# Substitutions in a nanobody against a DUF3108 protein

The target is a DUF3108 domain-containing protein from Gemmatimonadetes, or possibly one domain of it. The site lies mostly on beta strands, with some loop residues, and mixes hydrophobic and charged side chains.

Target sequence: MRLLGALLLSPLLAGLPAPPPLSAQELDAGHLYLREAGRRVGTERFRVWRTGSTVNAAASVEMVQRTAWLVRLQMDPDLLPVKYEIREGVSAIVSGERFPDRVRFHFATPEGERWKHYPVQDAAAILERGVAHHYLVLVRALRAAPDGRLRAILPLDNRTVTVRLAARTEESVSLGEESVDATRYDVEMEGARHRVWLDADDRLLRVLDAEGREALRAPAGS

Starting nanobody (VHH) binder: EVQLVESGGGLVQPGGSLRLSCAASGRTFSLEVMAWFRQAPGQEREFVAGITLAISYTLYADSVRGRFTNSRDNSKNTLYLQMNSLRAEDTAVYYCAAGTFRFGSGTLRAENYDYWGQGTLVTVSS

Predicted structure:
């Protein structure tokens, strides 16, 4: 009879080396040029990584005429949101936290504080318009969903939506002088399509949202 | 296990500049933030500046914003603090700290940092 957990580990603890420390596995990291209406409006530097059973995403989102955002999202192994934060410097302007029955958001504005709760069945993903690496996480979650659908919270838009993987197409993306093979994922929400291009390693190449906002991966070394 | 070693402290006149360095070694792969704290005699340690290691996003206390700049040499695991327009009230022992990046205001609290250097003295005096 084998034991599960600590009790089964008697012979393992006595005869085995200590387990190695957890290390981070990078899923993607990059620098994106952000454009609106054909004009360069900012950059997004991001990293998505796994440490043990935790998946983390972080980005610096730097837009003209706005204090740069630090955007953080912590997820479980199934990519369900656990903690969320947008900061302007040391000030958290949006905070989110998952509880067994709900996800609670706190918003700090110049006009005061606000709270919003969403039931957990609406909280399979978090998405902000203008935060491009969120689409990378969203596509990964949609591909794992049995029917290609999930419920997402849009915290700054103060609502939830159903998101659907509507199409998958192989095509090339131009990155400066290079042409890179990609899979384009068409993600539908609110009757509009958003396009996400990933390479063969699931690295984020391009996002084009339904309103014409674009994020395009900068060449390595930029 | 992480070791942090600060350098670059010294005596400088008001209005002068110094650059502090913090070299990190050991098992640094689990670190998410590095920060500078300072402690003047009779005072608690206070947050000065920090940087997130995944994306190099910088955080500054209001008292140093615009005068101090964090930067990092990714290839050397070294954090720098460029201190310009120094004032007498900047006199303190400066400590490098590292750990996990806390949500909310926890990043500003010294008790939430796992690793500390020995400190380097900065004296701003005529």
């Amino acid at each position: 009879m084998r034991l599960l957990g600590a009790l089964l580990l008697s012979p393992l603890l006595a005869g085995l080396p200590a387990p190695p420390p957890l290390s981070a596995q990078e899923l993607d990291a990059g620098h994106l040029y952000l454009r609106e209406a054909g004009r360069r409006v900012g950059t997004e530097r991001f990293r998505v990584w796994r440490t043990g059973s935790t998946v983390n995403a972080a980005a610096s989102v730097e837009m003209v005429q706005r204090t740069a955002w630090l955007v953080r999202l912590q997820m479980d192994p199934d990519l369900l949101p656990v903690k969320y934060e947008i900061r302007e410097g040391v000030s958290a302007i949006v905070s989110g936290e998952r509880f067994p029955d709900r996800v609670r958001f706190h918003f700090a504005t110049p006009e005061g504080e606000r709270w919003k709760h969403y039931p957990v069945q609406d909280a399979a993903a978090i998405l902000e318009r203008g935060v491009a690496h969120h689409y990378l996480v969203l596509v990964r979650a949609l591909r794992a969903a049995p029917d290609g659908r999930l419920r997402a919270i849009l915290p700054l838009d103060n609502r939830t939506v159903t998101v659907r993987l509507a199409a998958r197409t192989e095509e090339s993306v131009s990155l400066g002088e290079e042409s890179v093979d990609a899979t384009r994922y068409d993600v539908e929400m609110e009757g509009a399509r958003h396009r996400v291009w990933l390479d063969a390693d699931d690295r984020l190449l391009r996002v084009l949202d339904a309103e014409g906002r674009e994020a395009l991966r900068a060449p390595a070394g930029s | 296990e992480v070791q942090l070693v600060e350098s670059g402290g010294g005596l400088v006149q008001p209005g002068g500049s110094l650059r502090l360095s913090c070299a990190a070694s050991g098992r640094t792969f689990s670190l998410e933030v590095m920060a500078w704290f300072r402690q003047a005699p009779g005072q608690e340690r206070e947050f000065v500046a920090g940087i997130t290691l995944a994306i190099s996003y910088t955080l500054y206390a209001d008292s140093v914003r615009g005068r101090f700049t964090n930067s990092r040499d990714n290839s050397k695991n070294t954090l720098y603090l460029q201190m310009n327009s120094l004032r007498a009230e900047d006199t303190a022992v400066y400590y490098c700290a590292a750990g996990t990046f806390r949500f909310g205001s926890g990043t500003l609290r010294a008790e939430n940092y796992d690793y500390w250097g020995q400190g380097t003295l900065v004296t701003v005096s005529s």

All structures, and the effect of each substitution, come from computation rather than measurement. Residues are numbered sequentially along each chain, not by an antibody scheme. Each mutant is made from and compared with the baseline, the best design so far.

## 1. Position 57

Binder Tyr57, in CDR2, lies against target Ser60, Ala68, Trp69, Leu70 and Gly89, and hydrogen-bonds to the backbones of Ala68 and Gly89. What does alanine in place of Tyr57 do?

It is predicted to diminish binding sharply, so tyrosine stays. The mutant has no reliable bound structure, probably because a methyl group replaces neither the ring's surface nor the hydrogen bonds.

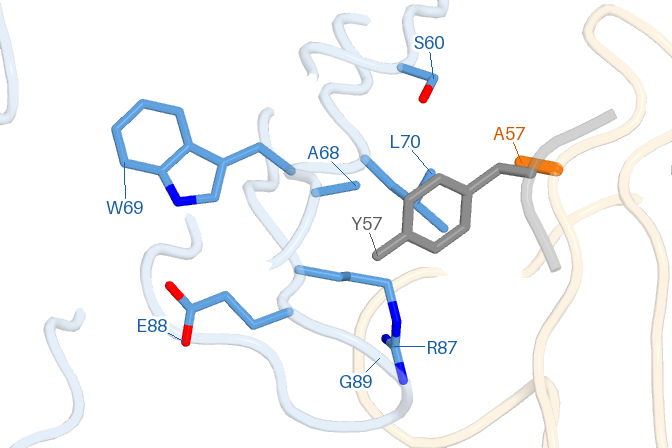
Alanine (orange) in place of Tyr57 (gray), with target residues in blue, including Ser60, Ala68, Trp69, Leu70 and Gly89. Each close-up shows one of several predicted models, with close polar atoms joined by dashes; the discussion ignores those that don't recur across predictions.

## 2. Position 59

Binder Leu59, also in CDR2, rests on target loop residues Gly89 and Val90. How does alanine in place of Leu59 fare?

This mutant scores far below the baseline and is dropped. Its placement is uncertain, but alanine is likely too short to cover the loop.

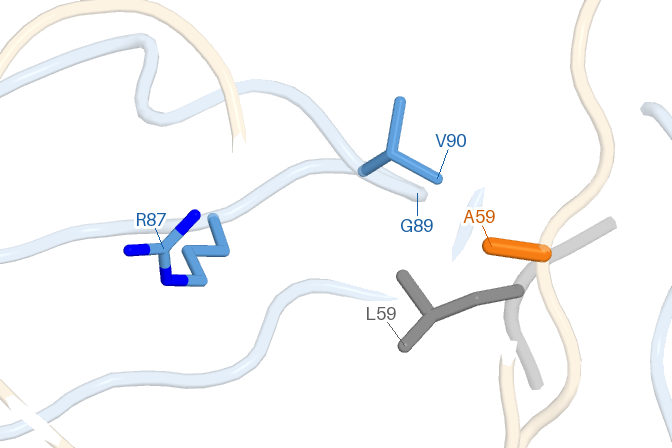
Alanine in place of Leu59, near target Arg87, Gly89 and Val90.

## 3. Position 59

What about valine in place of Leu59, at the same contact with target Gly89 and Val90?

Valine underperforms badly in silico, and leucine remains. No dependable contacts emerge. Valine is hydrophobic but shorter than leucine, so together with alanine it suggests that reach matters here.

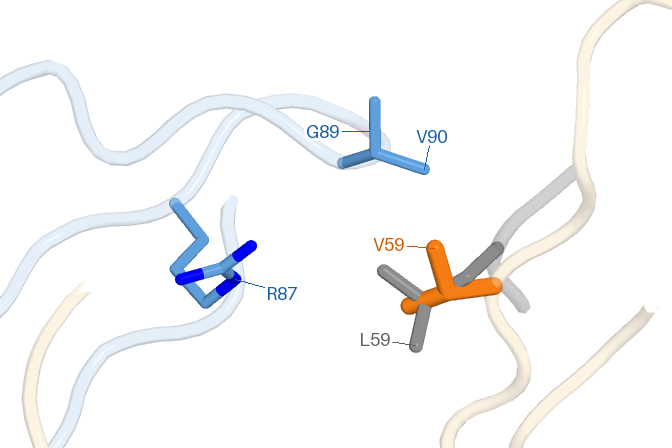
Valine in place of Leu59, near target Arg87, Gly89 and Val90.

## 4. Position 103

In CDR3, binder Phe103 nestles against target Arg72, Gln74, Lys83, Tyr84 and Glu85. What follows from arginine in place of Phe103?

The substitution is computed to be highly unfavorable and is discarded. The complex cannot be modelled with confidence. Although arginine could pair with target Glu85, it plausibly loses the ring's packing while bringing positive charge near Arg72 and Lys83.

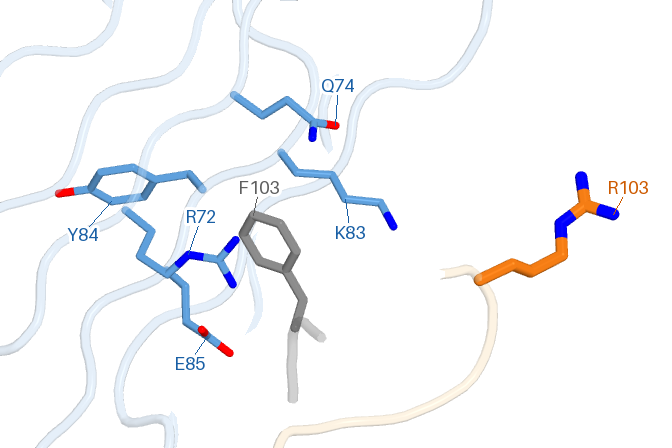
Arginine in place of Phe103, overlaid on the baseline's pose, with target Arg72, Gln74, Lys83, Tyr84 and Glu85.

## 5. Position 101

Binder Phe101, in CDR3, touches target Leu70 and Arg72, and its backbone hydrogen-bonds to Arg72. How does leucine in place of Phe101 compare?

The mutant outperforms the baseline in silico and replaces it. Leu101 keeps the packing and backbone hydrogen bond with target Arg72 but gives up Leu70. A smaller hydrophobic side chain may fit more easily, though the contacts alone do not explain the gain.

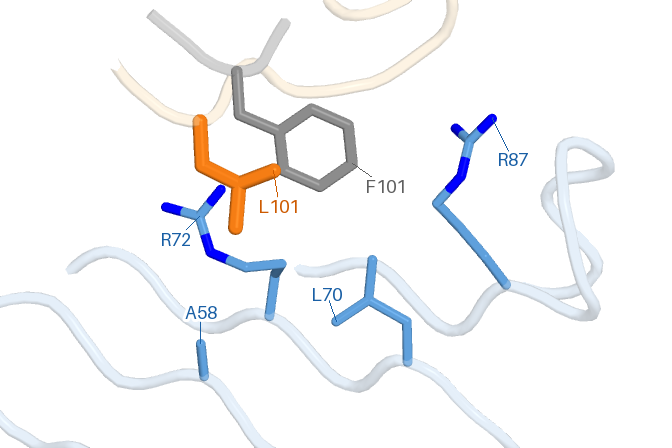
Leucine in place of Phe101, with target Ala58, Leu70, Arg72 and Arg87.

## 6. Position 103

With Leu101 present, binder Phe103 still meets target Arg72, Gln74, Lys83, Tyr84 and Glu85. What is the effect of tyrosine in place of Phe103?

It is expected to hurt greatly, so the baseline stands. No trustworthy arrangement is found. Tyrosine adds only a hydroxyl, which may lack room or be buried without a suitable partner.

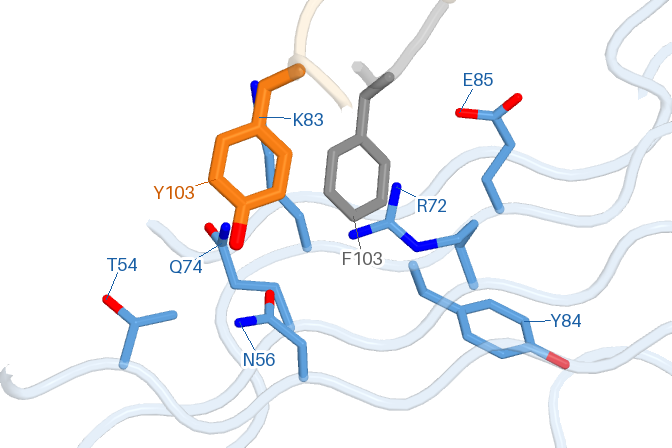
Tyrosine in place of Phe103, overlaid on the baseline's pose, with target residues including Thr54, Asn56, Arg72 and Gln74.

## 7. Position 103

How does arginine in place of Phe103 fare now that the binder carries Leu101, with the original ring on that same target patch?

Again the mutant scores far below the baseline and is set aside. Its binding geometry is unresolved, and Leu101 apparently does not offset the likely costs in packing and charge.

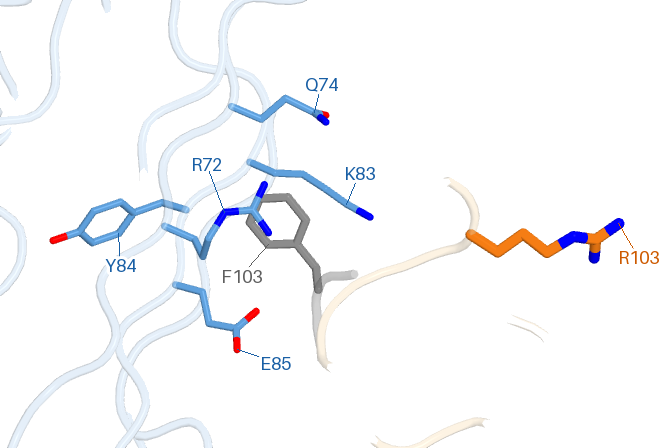
Arginine in place of Phe103, overlaid on the Leu101 baseline's pose, with target Arg72, Gln74, Lys83, Tyr84 and Glu85.

## 8. Position 32

In the baseline, binder Glu32 of CDR1 hydrogen-bonds to target Trp49. What happens with aspartate in place of Glu32?

This substitution is predicted to diminish binding severely and is not kept. The mutant cannot be placed reliably. Aspartate retains the charge but is one methylene shorter, so it may fall short of the tryptophan's ring NH.

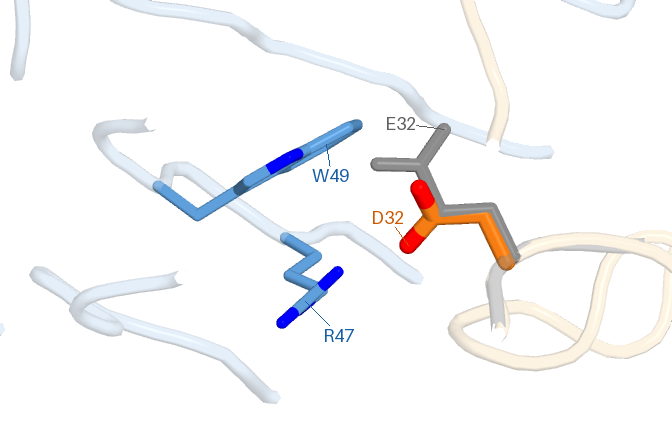
Aspartate in place of Glu32, overlaid on the baseline's pose, with target Arg47 and Trp49.

## 9. Position 32

Given that same hydrogen bond to target Trp49, what does asparagine in place of Glu32 do?

Asparagine is computed to be strongly unfavorable, leaving glutamate in the baseline. Its contacts are undetermined. Both replacements are shorter than glutamate, which points to length as a likely requirement and leaves the role of charge open.

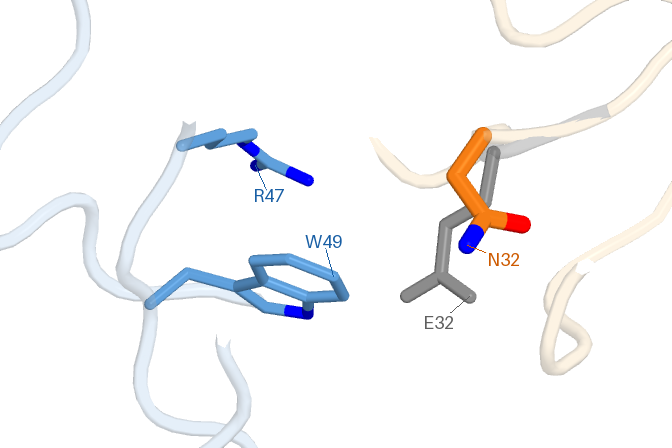
Asparagine in place of Glu32, overlaid on the baseline's pose, with target Arg47 and Trp49.

## 10. Position 105

Binder Ser105, in CDR3, only grazes target Arg87. What comes of aspartate in place of Ser105?

It is predicted to boost binding, and Asp105 joins Leu101 in the baseline. The new carboxylate forms a salt bridge with target Arg87. Turning a marginal contact into a charge pair probably accounts for the gain.

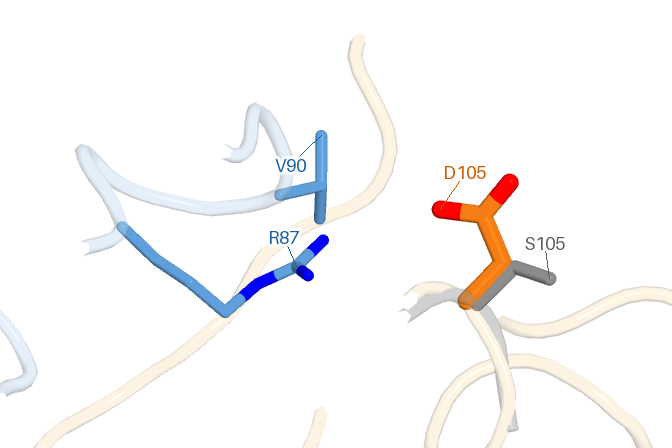
Aspartate in place of Ser105, with target Arg87 and Val90.

## 11. Position 102

Binder Arg102, in CDR3, makes only light contact with target Arg72 and Glu85. How does glutamate in place of Arg102 perform?

In silico it underperforms by a wide margin, so arginine stays. No convincing complex results, and such light contacts do not readily explain the loss. Glutamate might repel target Glu85 or disturb the shape of CDR3.

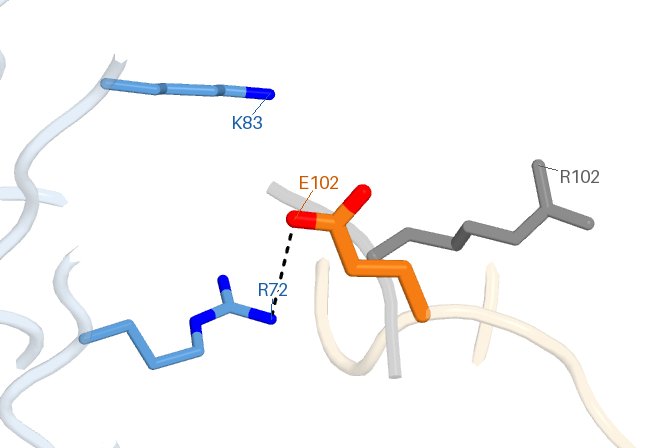
Glutamate in place of Arg102, with target Arg72 and Lys83.

## 12. Position 103

The ring of binder Phe103 continues to cover target Arg72, Gln74, Lys83, Tyr84 and Glu85. What about isoleucine in place of Phe103?

Isoleucine is expected to hurt considerably and is not carried forward. Where the mutant sits is unclear. Alongside arginine and tyrosine, it suggests that the patch prefers a flat, nonpolar ring, and that hydrophobicity alone is insufficient.

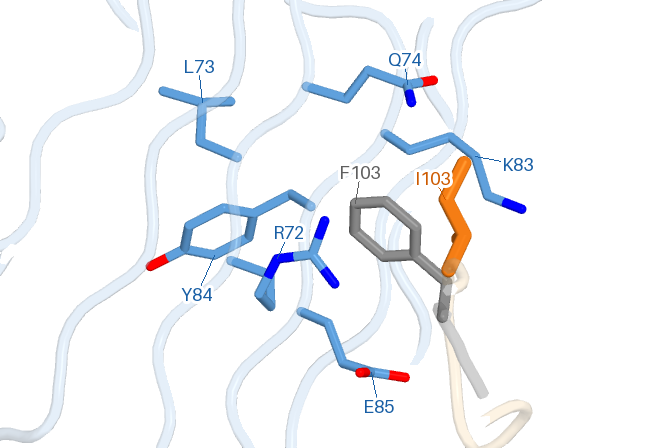
Isoleucine in place of Phe103, overlaid on the baseline's pose, with target Arg72, Leu73, Gln74, Lys83, Tyr84 and Glu85.

## 13. Position 101

Binder Leu101 leans on target Arg72. What results from aspartate in place of Leu101?

The mutant scores far below the baseline, which keeps leucine. There is no reliable structure to inspect. Aspartate could in principle pair with arginine, but its standing behind both leucine and phenylalanine suggests that this position needs nonpolar packing and cannot repay the cost of stripping water from a charge.

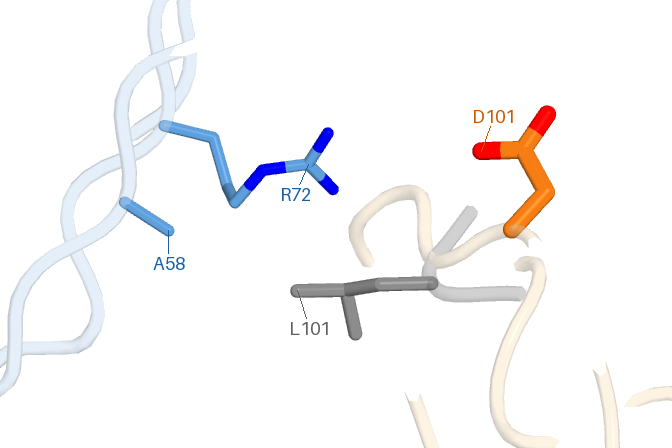
Aspartate in place of Leu101, with target Ala58 and Arg72.

## 14. Position 52

Binder Thr52, in CDR2, has no consistent contact with the target. What does isoleucine in place of Thr52 do?

The substitution is computed to be favorable and enters the baseline. Ile52 reaches target Leu70, and binder Ile55 regains a contact with target Ser60 that it has in the starting design. Added hydrophobic packing is the likely reason, perhaps with some settling of CDR2.

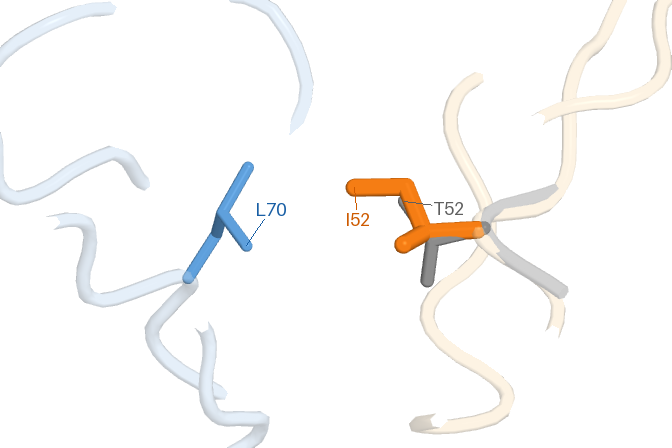
Isoleucine in place of Thr52, with target Leu70.

## What the target wants from a binder

The best design combines isoleucine in place of Thr52, leucine in place of Phe101 and aspartate in place of Ser105. It scores far above the starting nanobody, and its interface is predicted with confidence.

Final sequence: EVQLVESGGGLVQPGGSLRLSCAASGRTFSLEVMAWFRQAPGQEREFVAGIILAISYTLYADSVRGRFTNSRDNSKNTLYLQMNSLRAEDTAVYYCAAGTLRFGDGTLRAENYDYWGQGTLVTVSS

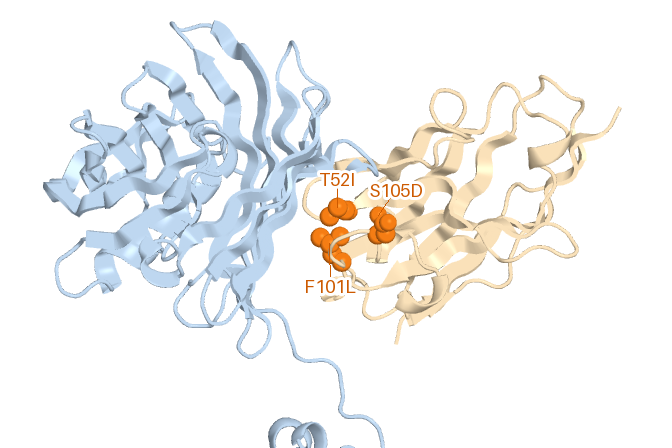
The whole final complex, with the target pale blue, the binder pale orange and side chains that differ from the start as orange spheres.

In the binder's CDR2, the predictions favor substantial hydrophobic and aromatic side chains: Ile52 on target Leu70, Leu59 on Gly89 and Val90, and Tyr57 both packing and hydrogen-bonding to the target backbone. In CDR1, they favor Glu32, apparently for its reach to target Trp49.

In CDR3, they favor Leu101 against target Arg72, Phe103 on the patch around Gln74 and Tyr84, acidic Asp105 opposite Arg87, and arginine over glutamate at binder position 102. Binder Ala54, Ile55 and Leu108 add packing, and the Gly104 backbone hydrogen-bonds to target Glu85 and Arg87, though no mutant tests these positions.

The predictions disfavor shorter side chains at binder positions 32, 57 and 59, aspartate at 101, and arginine, tyrosine or isoleucine at 103. A charged target residue does not always call for the opposite charge: aspartate is expected to help beside target Arg87, whereas leucine is preferred against Arg72.